Scientist: Which surface does this antibody Fv cover?

Colleague: Several strands, their neighboring loops and part of a helix on the EIIB type-1 domain of the beta-glucoside-specific PTS component EIIBCA from Dickeya chrysanthemi. Every structure and binding effect here is computed, not measured.

Scientist: The target sequence is MNYETLASEIRDGVGGQENIISVIHCATRLRFKLRDNTNANADALKNNPGIIMVVESGGQFQVVVGNQVADVYQALLSLDGMARFS

The starting Fv is VH: QVQLQQSGPRLVRPSQTLSLTCAISGDSISKKNQSNSWIRQSPSRGLEWLGRTYLYHTVTNDYAVSVKSRITVNPDTSRNQFTLQLNSVTPEDTALYYCARNLIIGGIIKEVFAYWGQGTLVTVSS VL: QSALTQPASVSGSPGQSITISCTGTSSDINDDFELSWYQQHPDKAPKVLLYEYDERPSGVSSRFSGSKSGNTASLTISGLQAEDQADYHCSSTDEDFFFVFGGGTKLTVL

A model of the two together, with the target as the first chain:
């Protein structure tokens, strides 16, 4: 339900909007391409109760949020400065 | 060192439920940021991923489309294991069944299976 | 409903290099999705050789290398040895990170 908070924590956890090249989603995962994966705070993301797991695969940094991913994605794009990734 | 040990019956009759267990040693199944899968192998279909479970805060499962209507994968944190249940089996479900876990580097999952159980050959026949 | 195509068999002599191909569609073979290679000896579970096309986990010999070009991923085994005789499987993920496997390739060392 509180997707705005989770979305903000994810944006910050991947290193902020300046670290994001692109973001898309699939059935359960937010799939980021980041400028520098070492700018992400993987520990903060892994410990977030709204996040199931963190994956690096296929040149992507992925945040698994589950079946509510579409709502989280829309909340993410609604954050200040994030609409350009739509 | 993480090891996966499988158990379960080797013969199941058609229309019944196939049940297999994968016990994990050297690590806790309730640890954060991990994924555990079932994979089977048969001469006609080769290797086939069946599904996975994520166990962190809540249980989340993903199932292959081919078995989604018949499969359940359940973690059991008290016994440090996870199970496969496949309902309404037919002889086409005869296969060597493996449990497997993803490679983890720096606490982050890679989508590749680095840890495998020993395999359980399950025959479905009358 | 992707299928990964591998040759059924490949052979080589000790000391040679051989290559095993894994061909799919652009939605199977591209940088956004995982591709991995497994070695499987008789009566053994598969063992990962490569992930992310060309990354070797710790303990895998540098004789195993990977590449891709177009819709084909390749496993190359250099300095072929008798113990390399095994089945080799490629695997990729779809956009939901569900796994698909190739049909496997039997390598014979002559």
């Amino acid at each position: 339900m509180n997707y705005e908070t989770l979305a903000s924590e994810i944006r910050d956890g991947v290193g902020g909007q300046e670290n994001i090249i692109s973001v898309i989603h699939c059935a359960t995962r937010l799939r980021f391409k980041l400028r520098d994966n070492t700018n992400a705070n993987a520990d903060a993301l892994k410990n977030n109760p709204g996040i199931i797991m963190v994956v690096e695969s296929g040149g992507q940094f992925q945040v698994v949020v589950g079946n509510q991913v579409a709502d989280v994605y829309q909340a993410l794009l609604s954050l200040d400065g994030m609409a350009r990734f739509s | 060192q993480v090891q996966l040990q499988q158990s379960g019956p080797r013969l199941v009759r058609p229309s019944q439920t196939l049940s297999l267990t994968c016990a994990i040693s050297g690590d806790s199944i309730s640890k954060k940021n991990q994924s555990n899968s079932w994979i089977r192998q048969s001469p006609s279909r080769g290797l086939e991923w069946l599904g996975r479970t994520y166990l962190y805060h809540t249980v989340t499962n993903d199932y292959a489309v081919s078995v989604k209507s018949r499969i359940t994968v359940n973690p059991d944190t008290s016994r440090n294991q996870f199970t496969l249940q496949l309902n309404s089996v037919t002889p086409e479900d005869t296969a060597l069944y493996y449990c497997a876990r993803n490679l983890i580097i720096g606490g982050i999952i890679k989508e590749v299976f680095a840890y495998w159980g020993q395999g359980t050959l399950v025959t479905v026949s009358s | 409903q992707s299928a990964l195509t591998q040759p059924a068999s490949v052979s080589g002599s000790p000391g040679q290099s051989i290559t095993i191909s894994c061909t799919g569609t652009s939605s199977d073979i591209n940088d956004d999705f995982e591709l991995s290679w497994y070695q499987q000896h008789p009566d053994k579970a598969p063992k990962v050789l490569l992930y992310e096309y060309d990354e070797r986990p710790s303990g895998v010999s540098s004789r195993f290398s990977g590449s891709k070009s177009g819709n084909t991923a390749s496993l190359t085994i250099s300095g072929l040895q008798a113990e390399d005789q095994a089945d080799y499987h490629c695997s990729s993920t779809d956009e939901d990170f569900f796994f698909v496997f190739g049909g496997g390739t039997k390598l014979t060392v002559l």

Colleague: Numbering is sequential along each chain. Residues tagged VH or VL are the binder's, and the rest are the target's. The template is the best design so far.

Scientist: What is the expected outcome of VH Y56H + VL E34Q, relative to the start?

Colleague: Likely improved, making this the template. VH His56 keeps tyrosine's packing against Ile51 and Ile52, while its backbone hydrogen-bond partners shift from Lys46 and Asn47 to Asn48 and Ile51. VL position 34 only grazes Ser57 and Gly58 either way, but VL Glu52 now engages both. Neither mutation can take sole credit.

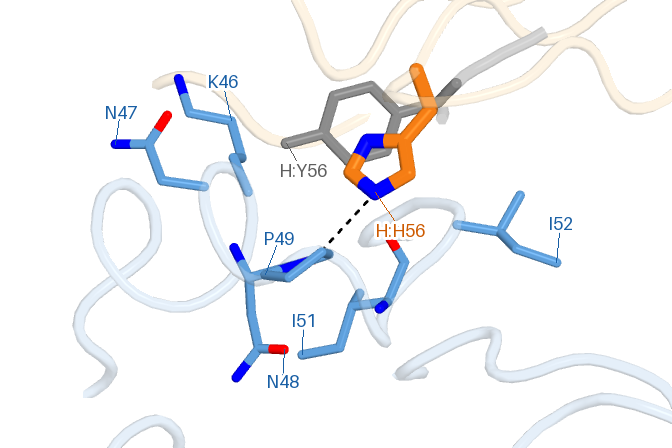
VH Y56H near Asn48, Ile51 and Ile52, with the old side chain gray, the new orange and target residues blue. Here and below, any dashes link polar atoms that lie close in one sampled model; some don't hold up in repeat predictions, and the text doesn't count them.

Scientist: VH T60F + VH K110N: good or bad for binding?

Colleague: Bad; predicted binding drops sharply, and no reliable pose emerges. VH Thr60 rests against Ile52, while VH Lys110 forms a salt bridge with Glu56 that neutral asparagine cannot reproduce.

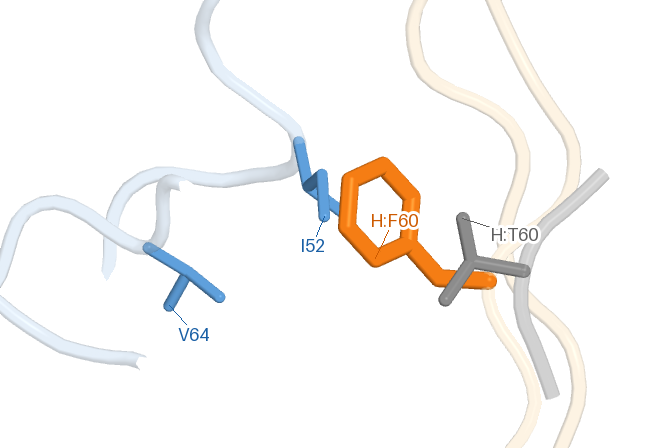
VH T60F, overlaid on the template's pose, near Ile52 and Val64.

Scientist: How does VH T60K + VH E111L affect binding strength?

Colleague: Modeled strength decreases greatly, leaving the pose uncertain. Lysine brings charge beside hydrophobic Ile52, and leucine removes the VH Glu111 carboxylate that pairs with Arg29. Either could be costly.

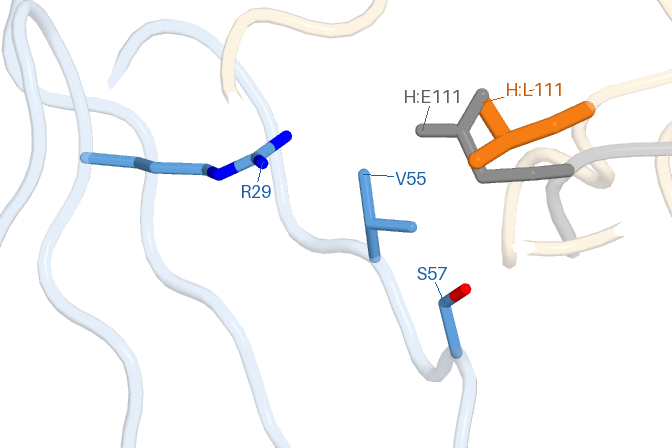
VH E111L near Arg29, Val55 and Ser57.

Scientist: Verdict on VH N33S + VH H57R?

Colleague: Predicted to be detrimental. VH Asn33 packs against Lys46, Met53 and Val54 and hydrogen-bonds to the Val54 backbone, whereas the shorter serine hardly reaches them. VH Arg57 retains histidine's contact with Pro49.

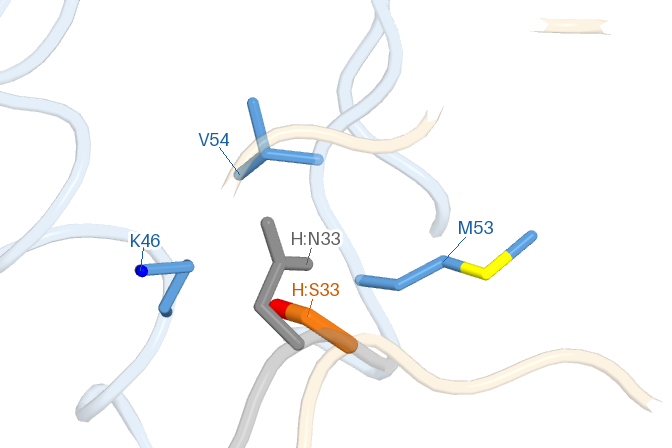
VH N33S near Lys46, Met53 and Val54.

Scientist: If built, would VH K110H + VL F97W beat the template?

Colleague: Probably not; it is expected to fall far short, with no dependable pose. Mostly neutral histidine is a poor partner for Glu56, and tryptophan may be too bulky where VL Phe97 meets Cys26, Arg29 and Gln62.

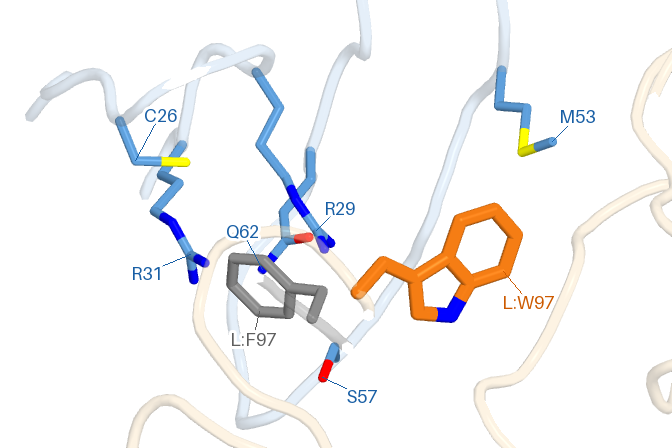
VL F97W near Cys26, Arg29 and Gln62.

Scientist: Does VH N33S + VL F97E alter recognition of the target?

Colleague: Yes, predicted recognition is severely compromised. The pose is unresolved, but the mutations remove both the amide that bonds to Val54 and the ring lying against Arg29.

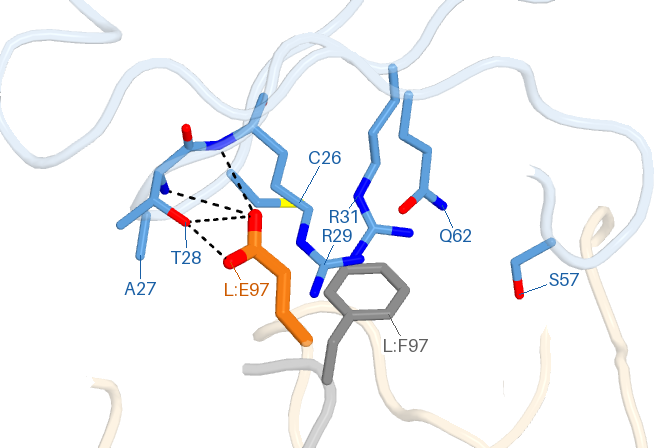
VL F97E near Cys26, Arg29 and Gln62.

Scientist: What should we expect from VL Q34E + VL F97E?

Colleague: Likely impaired binding. VL Glu97 gains a salt bridge with Arg29 and hydrogen bonds to Thr28, but loses phenylalanine's Gln62 contact. VL Glu34 stays peripheral. The new polar bonds may not repay the lost aromatic packing.

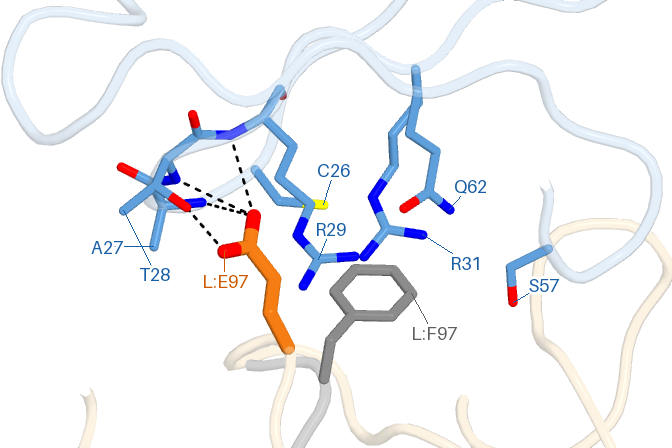
VL F97E near Thr28, Arg29 and Gln62.

Scientist: Is VL D32E good or bad for binding?

Colleague: Bad; computed binding drops. Both acids pair with Arg31, and elsewhere VH His56 loses its bond to Asn48. The contacts don't clearly explain the cost of the extra methylene.

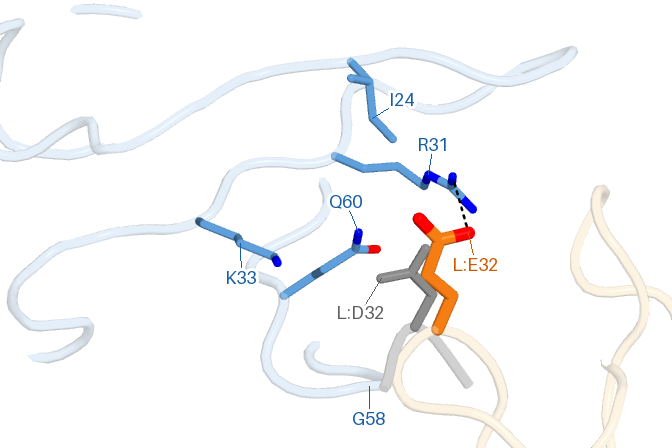
VL D32E near Arg31, Lys33 and Gln60.

Scientist: What is the impact of VH E111T + VL F97V?

Colleague: Predicted binding strength falls steeply, without a trustworthy pose. Threonine cannot replace the VH Glu111 salt bridge, and valine offers less surface than VL Phe97, so Arg29 probably loses both charge pairing and cover.

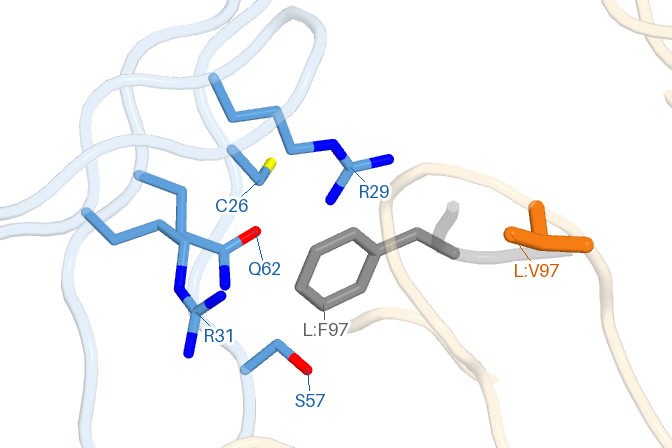
VL F97V, overlaid on the template's pose, near Cys26, Arg29 and Gln62.

Scientist: Your verdict on VL F97T?

Colleague: Strongly detrimental in the prediction, with no settled pose. This mutation stands alone, suggesting that a small polar side chain cannot replace the ring against Cys26, Arg29 and Gln62.

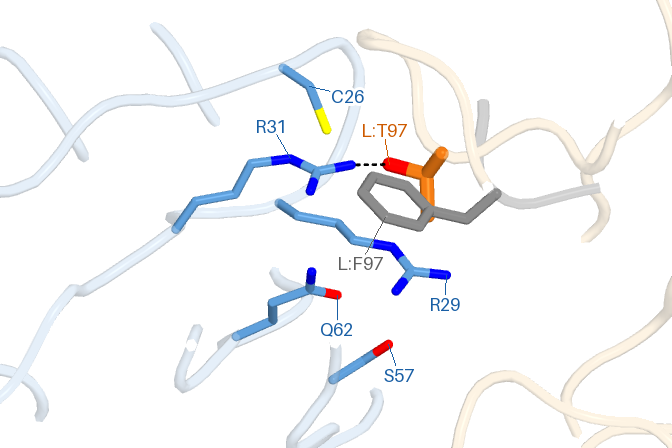
VL F97T near Cys26, Arg29 and Gln62.

Scientist: Would VH R52Y + VL D31E + VL E52P beat the template?

Colleague: Probably not; modeled binding falls far short, and the pose is unreliable. Replacing VH Arg52 removes a like charge near Arg29, and VL Asp31 only skims the target. Proline, though, restricts the backbone and may disrupt the contacts VL Glu52 makes with Ser57 and Gly58.

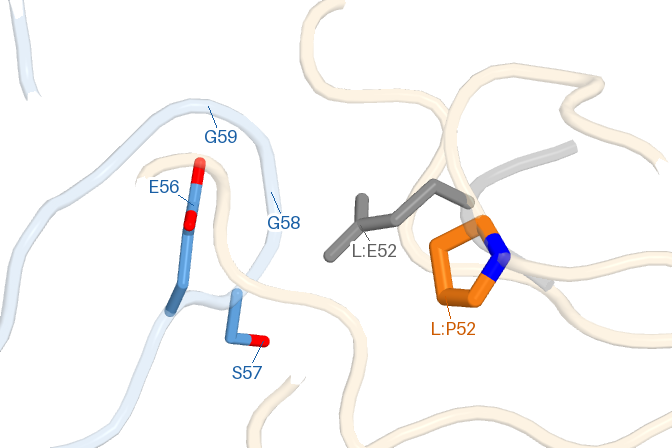
VL E52P, overlaid on the template's pose, near Ser57 and Gly58.

Scientist: Does VH N33Q + VH R52I change recognition?

Colleague: Yes, it is predicted to suffer. VH Gln33 keeps Lys46 and Met53 but loses the Val54 hydrogen bond, perhaps because its amide sits farther out. VH Ile52 removes the charge near Arg29 but makes no lasting contact.

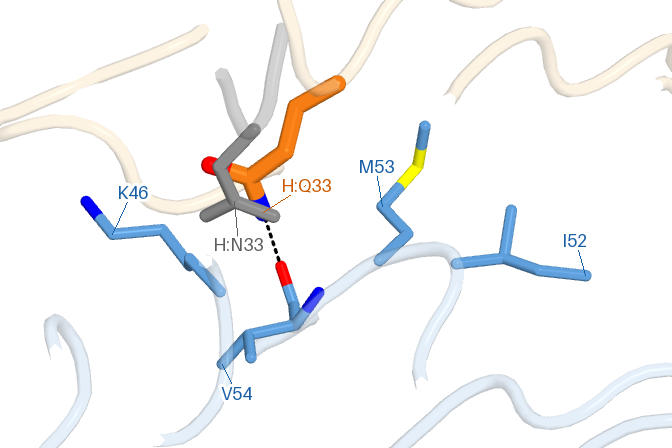
VH N33Q near Lys46, Met53 and Val54.

Scientist: What is expected of VH Y54D + VH I108R + VL F97M?

Colleague: Likely much impaired binding, with no clear pose. VH Tyr54 covers Ile52 and Met53, and VH Ile108 touches Ala42, Val54, Val55 and Glu56. Charges may suit these largely nonpolar patches poorly, though the VL Phe97 ring disappears too.

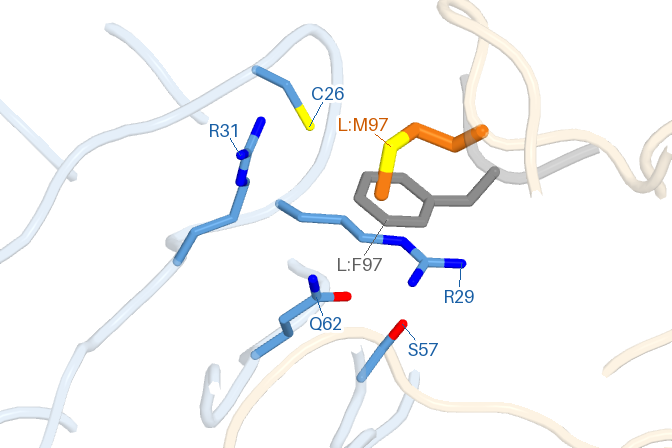
VL F97M, overlaid on the template's pose, near Cys26, Arg29 and Gln62.

Scientist: VH G107A: good or bad for binding?

Colleague: Good; predicted affinity rises, and this becomes the template. Glycine only brushes Lys46, while alanine nestles against Ala42, Asp43 and Lys46. Its methyl plausibly fills a gap between CDR-H3 and the target's helix.

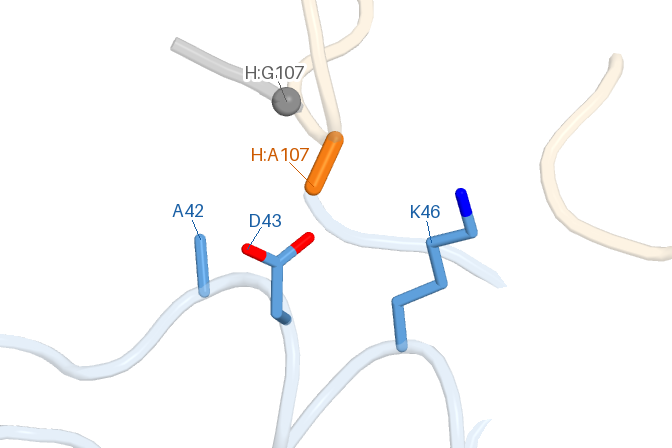
VH G107A near Ala42, Asp43 and Lys46.

Scientist: How does VH S35V + VH I109V affect binding strength?

Colleague: Computed strength increases, so both mutations join the template. VH Val35 offers Met53 a more hydrophobic neighbor than serine. VH Val109 gives up Val55 but keeps Met53 and the backbone-to-backbone hydrogen bonds with Val54 and Glu56. Together they may fit the methionine better.

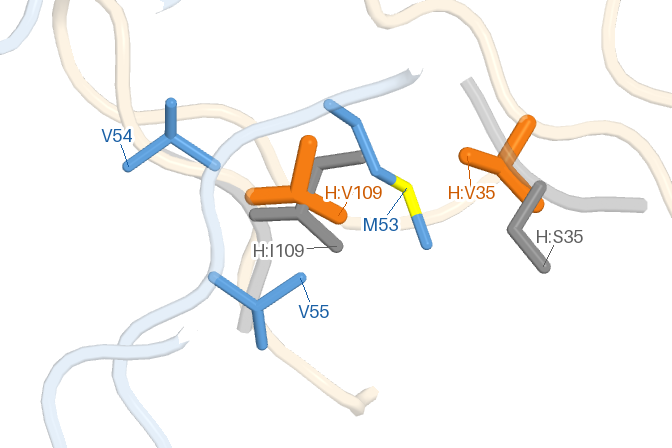
VH S35V + VH I109V near Met53, Val54 and Val55.

Scientist: Verdict on VH N102D + VH A107G?

Colleague: Predicted to be highly detrimental. Glycine surrenders alanine's packing against the helix. VH position 102 has no persistent target contact either way, though its new charge could act indirectly.

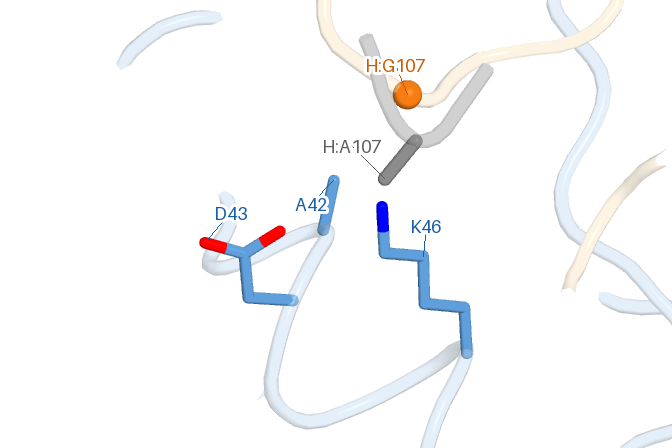
VH A107G near Ala42, Asp43 and Lys46.

Scientist: If built, would VH A107G + VH I108V beat the template?

Colleague: Probably not; expect it to fall far short. The methyl against the helix goes again, and VH Val108 keeps only Glu56, losing Ala42, Val54 and Phe61. Trimming both probably leaves this patch underfilled.

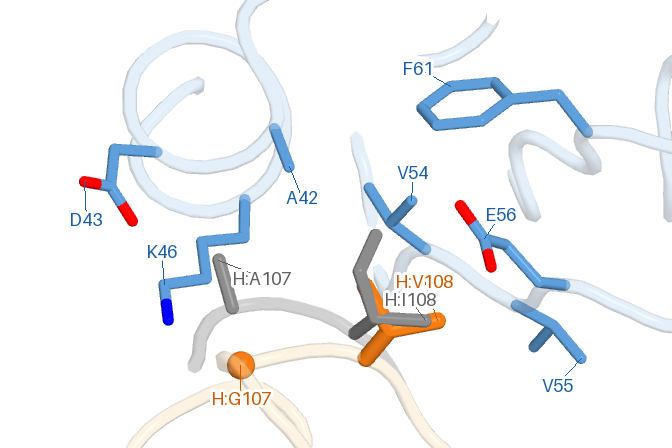
VH A107G + VH I108V near Ala42, Lys46, Val54, Glu56 and Phe61.

Scientist: Does VH T60Y + VL N30G + VL D31E alter recognition?

Colleague: Yes, predicted recognition improves, and the mutations are kept. VH Tyr60 lies against Ile52, which threonine scarcely reaches in the template, and VH Glu111 gains a hydrogen bond to Ser57. Neither VL Gly30 nor VL Glu31 holds a target contact. The ring is a plausible contributor, but its effect isn't isolated.

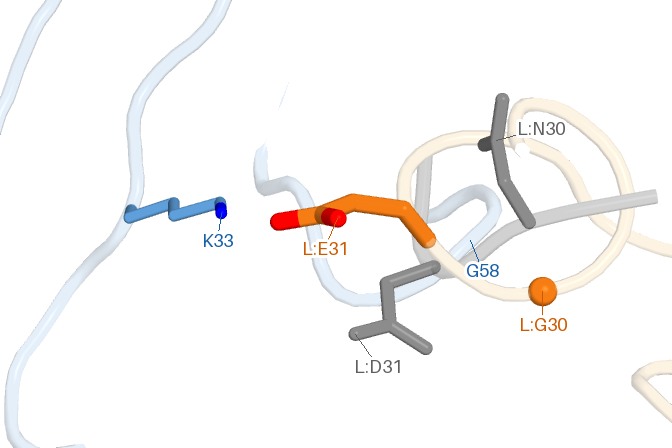
VL N30G + VL D31E, shown with Lys33 and Gly58.

Scientist: Which design is best overall?

Colleague: That last one, predicted to bind far better than the start, with a confidently modeled interface. It carries VH S35V + Y56H + T60Y + G107A + I109V and VL N30G + D31E + E34Q.

Its sequence is VH: QVQLQQSGPRLVRPSQTLSLTCAISGDSISKKNQVNSWIRQSPSRGLEWLGRTYLHHTVYNDYAVSVKSRITVNPDTSRNQFTLQLNSVTPEDTALYYCARNLIIGAIVKEVFAYWGQGTLVTVSS VL: QSALTQPASVSGSPGQSITISCTGTSSDIGEDFQLSWYQQHPDKAPKVLLYEYDERPSGVSSRFSGSKSGNTASLTISGLQAEDQADYHCSSTDEDFFFVFGGGTKLTVL

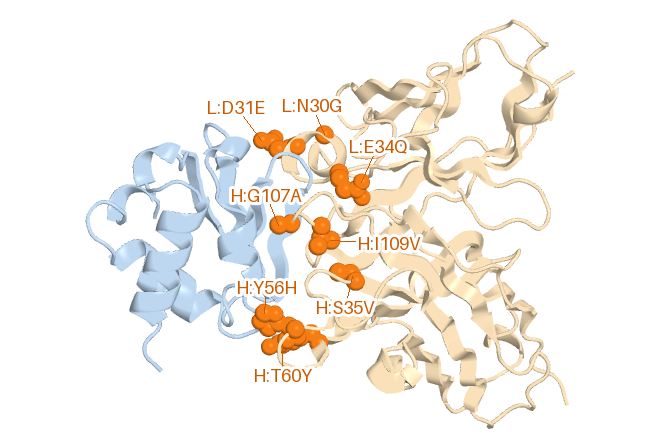
The final complex, with the target pale blue, the binder pale orange and side chains that differ from the start as orange spheres.

Scientist: So what does this target want from a binder?

Colleague: The predictions favor a CDR-H3 that pairs its backbone with Val54 and Glu56 through VH Val109, sets VH Ala107 against the helix, and fills the adjoining hydrophobic patch with VH Ile108. The favored design covers Met53 with valines at VH 35 and 109, and Ile52 with rings at VH 54, 56 and 60.

Around that packing, it keeps complementary charges: VH Lys110 with Glu56, VH Glu111 with Arg29, and VL Asp32 with Arg31 and Lys33. VL Phe97 covers Cys26, Arg29, Arg31 and Gln62, and every design replacing it fares worse.

The predictions argue against lengthening VL Asp32 or returning to glycine at VH 107. With less certainty, because the mutations come in combinations, they also disfavor removing the CDR-H3 salt bridges, replacing VH Asn33 or VL Glu52, and putting charges against the hydrophobic patches.